# Designing a minibinder against NuoE

The target is NADH-quinone oxidoreductase subunit NuoE from Bacteroidales.

Target sequence: MEVEKILSEFPKSKDYLLEILHEIQNKNPNSYIPPEVVQKVAKHLNIKKAQVYGVIGYYSMFSDKPRGKYVIRICASPVCSMMGAENLIEYLEKKLNVKVGETTPDELFTLETSECLGNCAAAPAMMVNLDMYGNLTPGMVDNILKQYSQNK

Starting binder sequence: SRERRIRRFLARYRRSRDYRRALRAVLKAARGEPLSEEERRAANRMHEEINRAVGDPDPLSAEEIHMIMLEHARR

Co-folded model of the target and the binder:
């Protein structure tokens, strides 16, 4: 994927920084934004790298580290914690044999937490990439993970 | 269709104080500018309201919703 081609598709303005980064990450096979790309974007828009990292840090879907094919994000808000999100996190850590922030050895799953997934009424909830799952039990989690493992 | 439903929601809501407050926060976030805690909450509330109102089983990410809000505001 050619970063310069993506940059040419947008006005040369910091007002399009979010859209530019979204396109870059969506077309990156490892679903992240490497430091050399951050530098290219900052130089192209004539802004500081700190502003680029500001956008990456604000939006939970961006990453500056490589991630697995499927990114599992669990709501860790206070409401979700009261509904059992911490038990779900612990279950997933044991099931996948990774800690939060880590990727399974086969590079299939990355486990993360998120502040709000927009579905607190269905806690405990998680997303797998863009797919939302709520009212989760360990059995439901097992079936969901099996489905993604079969699609690897 | 999902994008169309969101645009219809935004057109209806654009005069609300909550929408204008959220849009200012979204503009700052999308430029990489720091947000106050209140600004961050305003943007998050709008994201939740959009998902609730649209009733979409496959919700859009904050990035996608913010990009639609920014595009709508530029017109």
């Amino acid at each position: 994927m050619e970063v310069e081609k993506i940059l040419s598709e947008f006005p040369k303005s910091k007002d399009y920084l979010l859209e530019i980064l979204h396109e870059i990450q969506n077309k990156n096979p490892n679903s992240y934004i490497p430091p050399e790309v951050v530098q290219k974007v900052a130089k192209h828009l004539n802004i500081k790298k700190a502003q680029v990292y500001g956008v990456i840090g604000y939006y939970s879907m961006f990453s500056d580290k490589p991630r697995g094919k499927y990114v599992i994000r669990i709501c860790a808000s206070p409401v979700c914690s009261m509904m059992g999100a911490e038990n779900l996190i612990e279950y997933l850590e044991k099931k996948l044999n990774v800690k939060v922030g880590e990727t399974t050895p086969d590079e299939l799953f990355t486990l993360e937490t998120s502040e709000c997934l927009g579905n607190c009424a269905a806690a405990p909830a998680m997303m797998v990439n863009l797919d939302m799952y709520g009212n989760l039990t360990p059995g439901m989690v097992d079936n969901i993970l099996k489905q993604y493992s079969q699609n690897k | 269709s999902r994008e169309r439903r969101i645009r219809r929601f935004l057109a209806r809501y654009r005069r609300s104080r909550d929408y204008r407050r959220a849009l200012r926060a979204v503009l700052k976030a999308a430029r990489g500018e720091p947000l106050s805690e209140e600004e961050r909450r305003a943007a998050n509330r709008m994201h939740e309201e959009i998902n609730r109102a649209v009733g979409d089983p496959d919700p859009l990410s904050a990035e996608e919703i913010h990009m639609i809000m920014l595009e709508h505001a530029r017109r």

Every structure and binding outcome here is a computed prediction, not an experimental measurement.

## Round 1

Problem: What does swapping binder Asn44 to Phe, in helix 3, do to predicted affinity?

Solution: It leaves it about unchanged. Asn44 only grazes target Tyr58, whereas the Phe ring packs against it. Meanwhile, binder Pro59 loses its contact with target Met132, which may offset the gain. The starting design remains the incumbent, the best so far and the basis for the next swap.

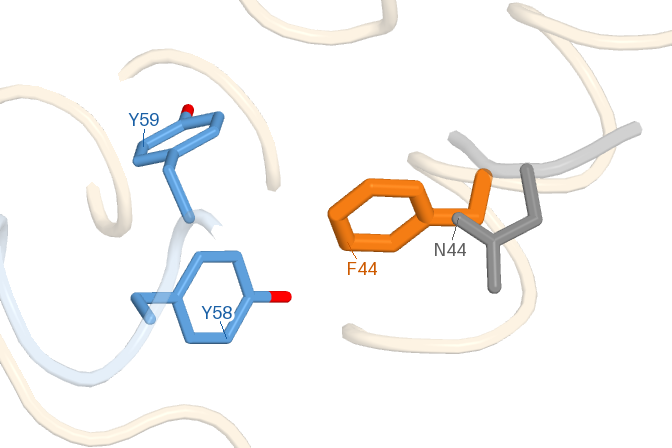
Binder Asn44 to Phe near target Tyr58 and Tyr59, with the old side chain gray, the new one orange and target residues blue. Dashes in these pictures mark polar contacts in a single prediction; some don't hold up in repeat predictions, and the text doesn't count them.

## Round 2

Problem: What affinity change is expected from binder Met67 to Phe, in helix 4?

Solution: A decrease. Met67 lies against target Leu18, Glu19 and His22. The variant cannot be placed reliably on the target, so its contacts are unknown, but a rigid ring may fit poorly where flexible methionine can bend to the surface. Met67 stays.

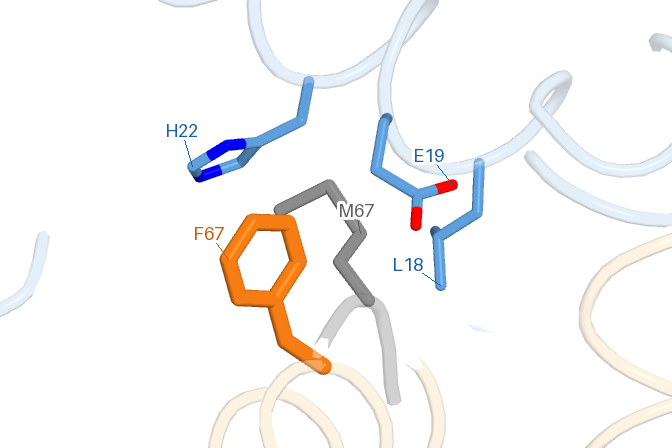
Binder Met67 to Phe, with target Leu18, Glu19 and His22.

## Round 3

Problem: What would you expect from swapping binder Arg31 to Tyr, in helix 2?

Solution: Expect much weaker binding. Arg31 forms a salt bridge with target Asp15 and a backbone hydrogen bond to target Gln51. With Tyr, no trustworthy binding arrangement emerges. A bulky, neutral ring plausibly suits this spot less than a slender, positive chain. The swap is dropped.

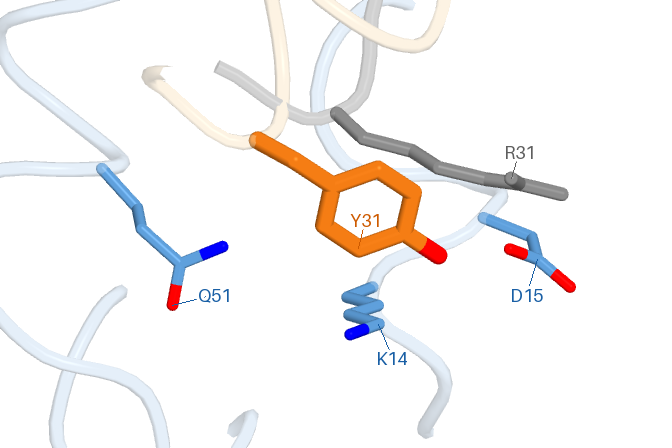
Binder Arg31 to Tyr, overlaid on the earlier pose, with target Lys14, Asp15 and Gln51.

## Round 4

Problem: How does binder Glu63 to Gln, in helix 4, alter predicted recognition of the target?

Solution: Recognition is essentially unchanged. Both side chains rest against target Tyr59 and Met61. Gln gives up a hydrogen bond to the Met61 backbone but reaches target Phe62. Binder Ala29 and Pro59 also lose touch with target Tyr59 and Met132, respectively. The negative charge seems dispensable in this design, but with no gain, Glu63 stays.

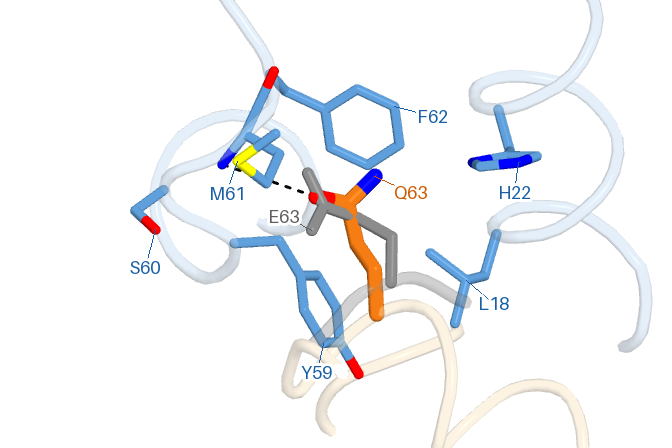
Binder Glu63 to Gln, with target residues including Tyr59, Met61 and Phe62.

## Round 5

Problem: Does a binder carrying both Arg31 to Lys and Glu63 to Tyr lose predicted affinity?

Solution: No, predicted affinity is roughly preserved. Lys31 keeps the backbone hydrogen bond to target Gln51 but lacks the salt bridge to target Asp15. Tyr63 still meets target Tyr59 and Met61, adds packing with target Leu18 and His22, and hydrogen bonds to His22 instead of the Met61 backbone. Binder Ala30 and Met67 lose their respective contacts with that same Leu18 and His22. Gains and losses may cancel, and neither swap is kept.

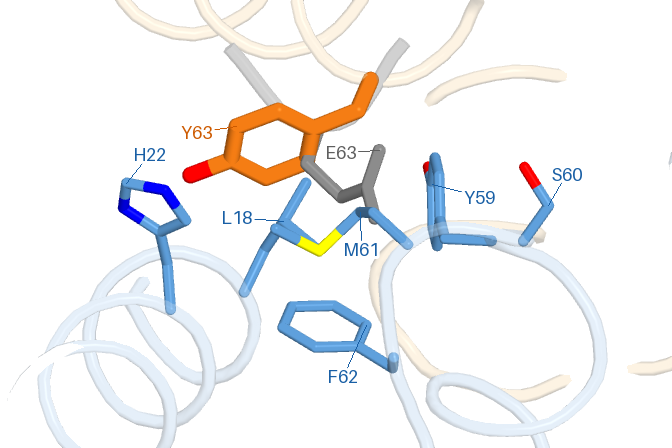
Binder Glu63 to Tyr, with target residues including Leu18, His22, Tyr59 and Met61.

## Round 6

Problem: Swapping binder Pro57 to Val, in the loop before helix 4, improves on the incumbent. Agree or disagree?

Solution: Disagree; predicted binding is about equal. Either residue merely brushes target Met132, so exchanging these small nonpolar side chains probably changes little at the interface. Pro57 stays.

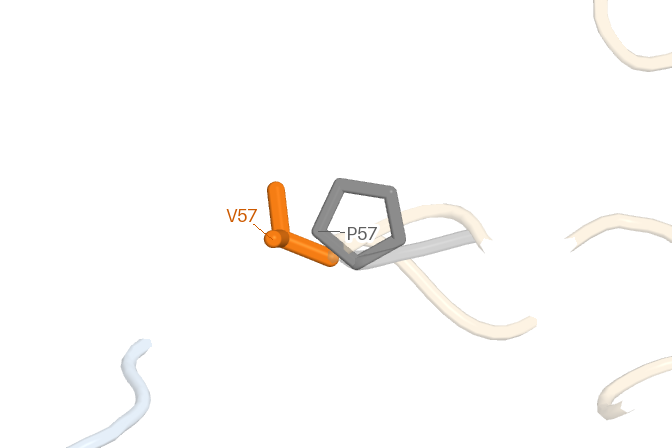
Binder Pro57 to Val, with the old binder overlaid on the new pose and no target residue near enough to draw.

## Round 7

Problem: What does binder His66 to Phe, in helix 4, do to predicted affinity?

Solution: It lowers it sharply. His66 sits against target Tyr58 and Tyr59 and hydrogen bonds to the latter. The variant has no dependable modelled placement. Phe retains a ring but lacks histidine's nitrogens, suggesting that this site needs a polar partner as well as packing. His66 stays.

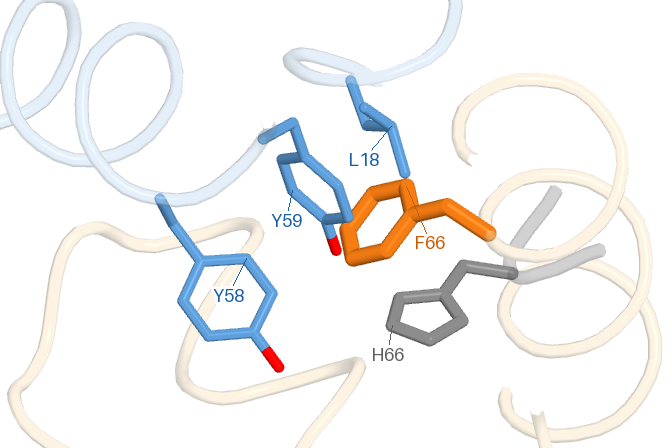
Binder His66 to Phe, overlaid on the earlier pose, with target Leu18, Tyr58 and Tyr59.

## Round 8

Problem: What affinity change is expected from the binder loop swaps Asp56 to Pro and Ser61 to Pro together?

Solution: An increase. Position 56 makes no consistent target contact before or after, while Pro61 packs against target Met61, which Ser61 only skimmed. Proline adds nonpolar surface and restricts the backbone, so it may help hold the loop in a binding shape. This round cannot divide the credit, and both swaps enter the new incumbent.

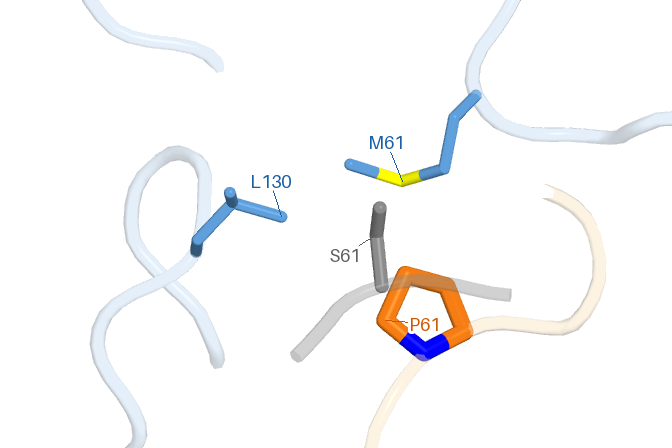
Binder Ser61 to Pro, with target Met61 and Leu130.

## Round 9

Problem: What would you expect from binder Arg74 to Gln, near the end of helix 4?

Solution: Expect weaker binding. Arg74 hydrogen bonds to the backbone of target Asp15, leans on target Tyr16 and forms a salt bridge with target Glu19. Gln holds none of these, probably because it is shorter and uncharged. A new contact between binder Glu48 and target Cys116 does not compensate, and Arg74 stays.

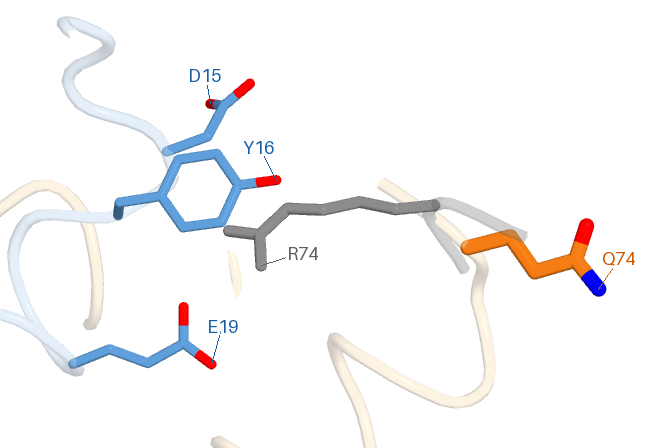
Binder Arg74 to Gln, with target Asp15, Tyr16 and Glu19.

## Round 10

Problem: How do binder Pro61 to Ser and Met67 to Arg together alter predicted recognition?

Solution: Recognition worsens greatly. In the incumbent, Pro61 touches target Met61, and Met67 fits against target Leu18, Glu19 and His22. The variant's position on the target is too uncertain to read contacts from. Both swaps put polar groups where nonpolar ones packed, so either could contribute. Neither is kept.

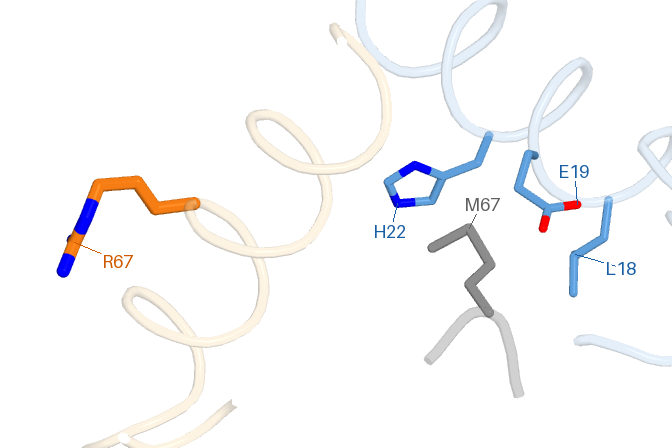
Binder Met67 to Arg, overlaid on the earlier pose, with target Leu18, Glu19 and His22.

## Round 11

Problem: Does the binder lose predicted affinity with Ala62 to Ile, in helix 4?

Solution: No, it is predicted to gain affinity. Ala62 contacts target Tyr59; the larger Ile keeps that contact and extends to target Glu115, plausibly filling spare room. Binder Glu63 also gains a salt bridge with target Arg73, while binder Pro61 leaves target Met61. Ile62 joins the incumbent.

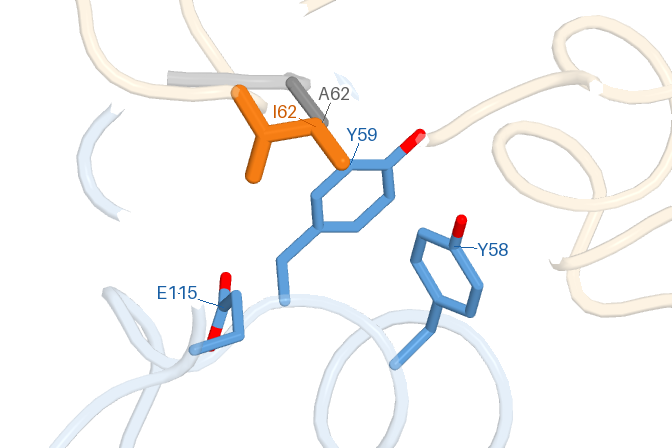
Binder Ala62 to Ile, with target Tyr58, Tyr59 and Glu115.

## Round 12

Problem: The binder loop swap Pro59 to Gly improves on the incumbent. Agree or disagree?

Solution: Agree, it is predicted to bind better. Pro59 by now rests on target Gly118 and Asn119. Gly only grazes these and target Met132, but binder Pro57 gains a backbone hydrogen bond to target Asn119. Glycine's backbone freedom may let the loop settle more comfortably. Gly59 is carried forward.

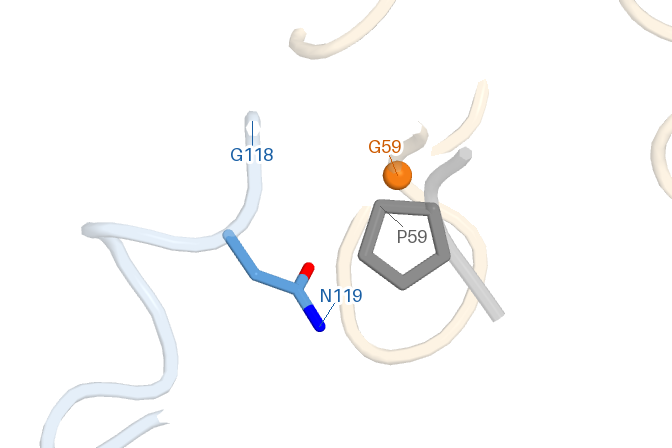
Binder Pro59 to Gly, with target Gly118 and Asn119.

## Round 13

Problem: What does binder Met67 to Arg, on its own, do to predicted affinity?

Solution: It lowers it greatly. Like Met, Arg lies against target Leu18, Glu19 and His22, and it even adds a hydrogen bond to His22, although binder Pro57 loses its bond to target Asn119. The local contacts do not explain so large a drop. One possibility is the cost of partly burying a larger, charged group. Met67 stays.

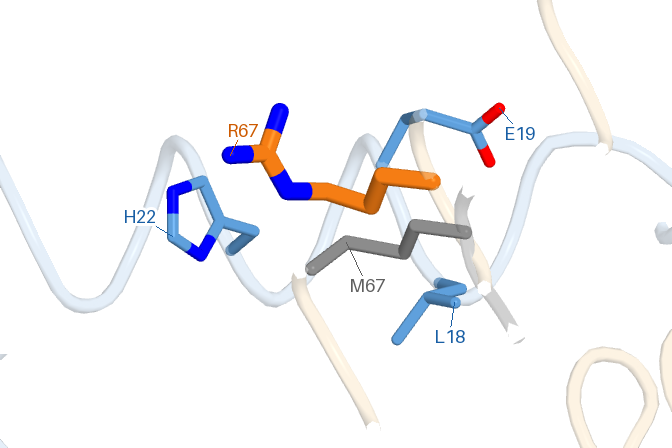
Binder Met67 to Arg, with target Leu18, Glu19 and His22.

## Round 14

Problem: What affinity change is expected from binder Pro61 to Ser alone?

Solution: A decrease. Pro61 now nestles against target Leu117 and Met127, whereas Ser retains only Met127. Binder Pro57 also loses its bond to target Asn119, and binder Ile62 its packing with target Tyr59. This isolates a benefit of Pro61, plausibly from its nonpolar ring and constrained backbone, and it stays.

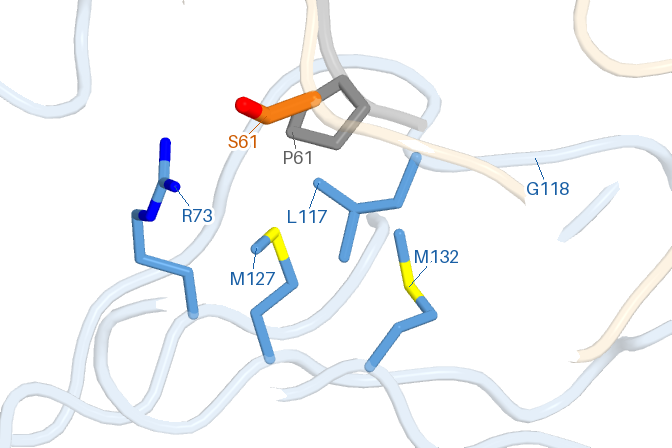
Binder Pro61 to Ser, with target residues including Leu117 and Met127.

## Round 15

Problem: What would you expect from combining binder Met67 to Tyr with Arg74 to Tyr?

Solution: Expect far weaker binding. Tyr67 keeps target Glu19 but loses Leu18 and His22, and Tyr74 gives up arginine's hold on target Asp15, Tyr16 and Glu19. Binder Pro56 now touches target Asn119, but binder Pro57 loses its bond there, and binder Ile62 leaves target Tyr59. Earlier rounds suggest that both positions are sensitive, so neither ring can take sole blame. Both swaps are dropped.

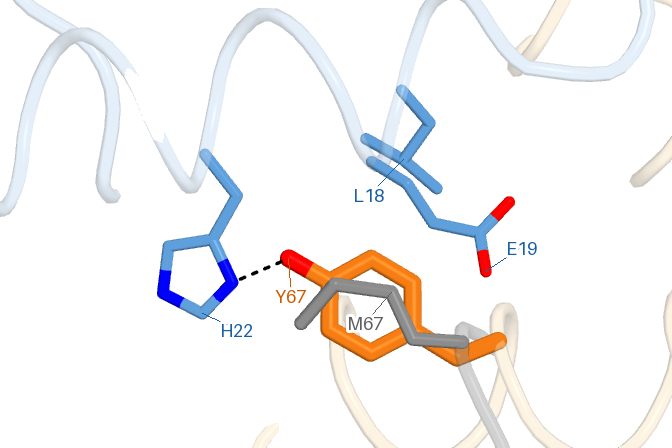
Binder Met67 to Tyr, with target Leu18, Glu19 and His22.

## Round 16

Problem: How does binder Ala30 to Ile, in helix 2, alter predicted recognition?

Solution: Recognition becomes much worse. Ala30 sits against target Leu18, and Ile reaches target Asp15 as well. Binder His47 gains contact with target Cys116, while binder Pro57 loses its bond to target Asn119. The branched side chain may crowd a close fit and shift the binder, so added contacts need not be favorable. Ala30 stays.

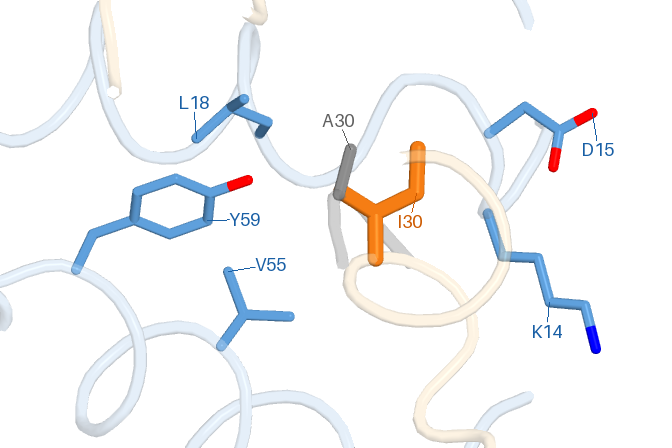
Binder Ala30 to Ile, with target residues including Asp15 and Leu18.

## Round 17

Problem: Does the binder lose predicted affinity with Asn44 to Asp, in helix 3?

Solution: No, predicted affinity is about the same. Both residues only brush target Tyr58, so the added charge probably matters little. Binder Pro57 loses its bond to target Asn119 and binder Ile62 its contact with target Tyr59, which cautions against blaming earlier declines on those losses alone. The incumbent stands.

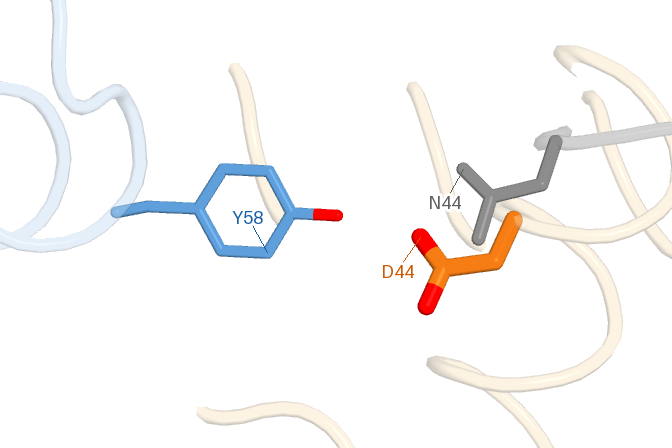
Binder Asn44 to Asp, with target Tyr58.

## Round 18

Problem: Swapping binder Ile65 to Ala, in helix 4, improves on the incumbent. Agree or disagree?

Solution: Agree, modelled binding is better. Neither residue makes a lasting contact with the target, so the contacts offer no explanation. Alanine favors helices more than isoleucine does and may steady the one carrying binder His66 and Met67. Ala65 is kept.

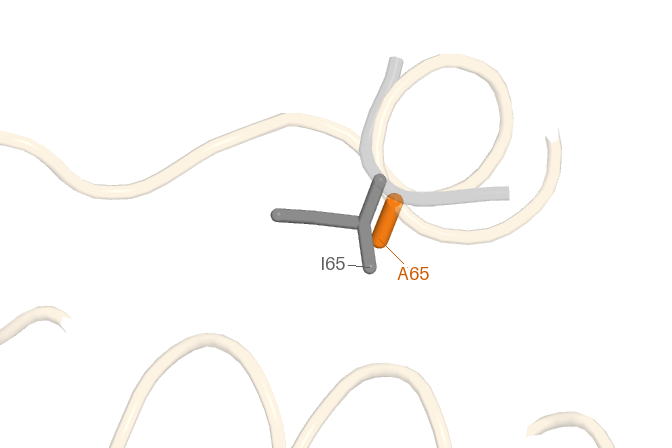
Binder Ile65 to Ala, with no target residue near enough to draw.

## The final design and what the target wants

The best design comes from round 18 and is predicted to bind far better than the start. It carries Asp56 to Pro, Pro59 to Gly, Ser61 to Pro, Ala62 to Ile and Ile65 to Ala.

Final binder sequence: SRERRIRRFLARYRRSRDYRRALRAVLKAARGEPLSEEERRAANRMHEEINRAVGPPDGLPIEEAHMIMLEHARR

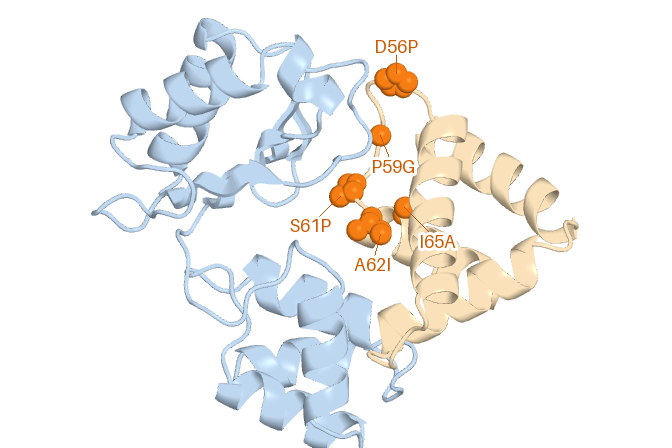
The final complex, with the target pale blue, the binder pale orange and side chains that differ from the start as orange spheres.

The predictions favor a binder that surrounds target Tyr58 and Tyr59. Binder Ala29, Leu35, Arg40 and Asn44 meet the first tyrosine, while binder Ala29, Ile62, Glu63 and His66 meet the second. Here a larger nonpolar side chain suits binder position 62, and a ring that can hydrogen bond suits 66. Positions 44 and 63 tolerate the alternatives tried.

Around target Leu18, the predictions favor a small residue at binder position 30 and flexible, uncharged methionine at 67. Long, positive side chains at binder positions 31 and 74 complement target Asp15 and Glu19. In the binder loop, they favor proline at 61 against target Met127 and glycine at 59; Pro56 accompanies these but is never tested alone. Away from the interface, alanine is preferred to isoleucine at binder position 65.

The binder changes to avoid, according to the predictions, are branched bulk at 30, an aromatic ring at 31, serine at 61, a purely nonpolar ring at 66, an aromatic ring or arginine at 67, and loss of the arginine at 74.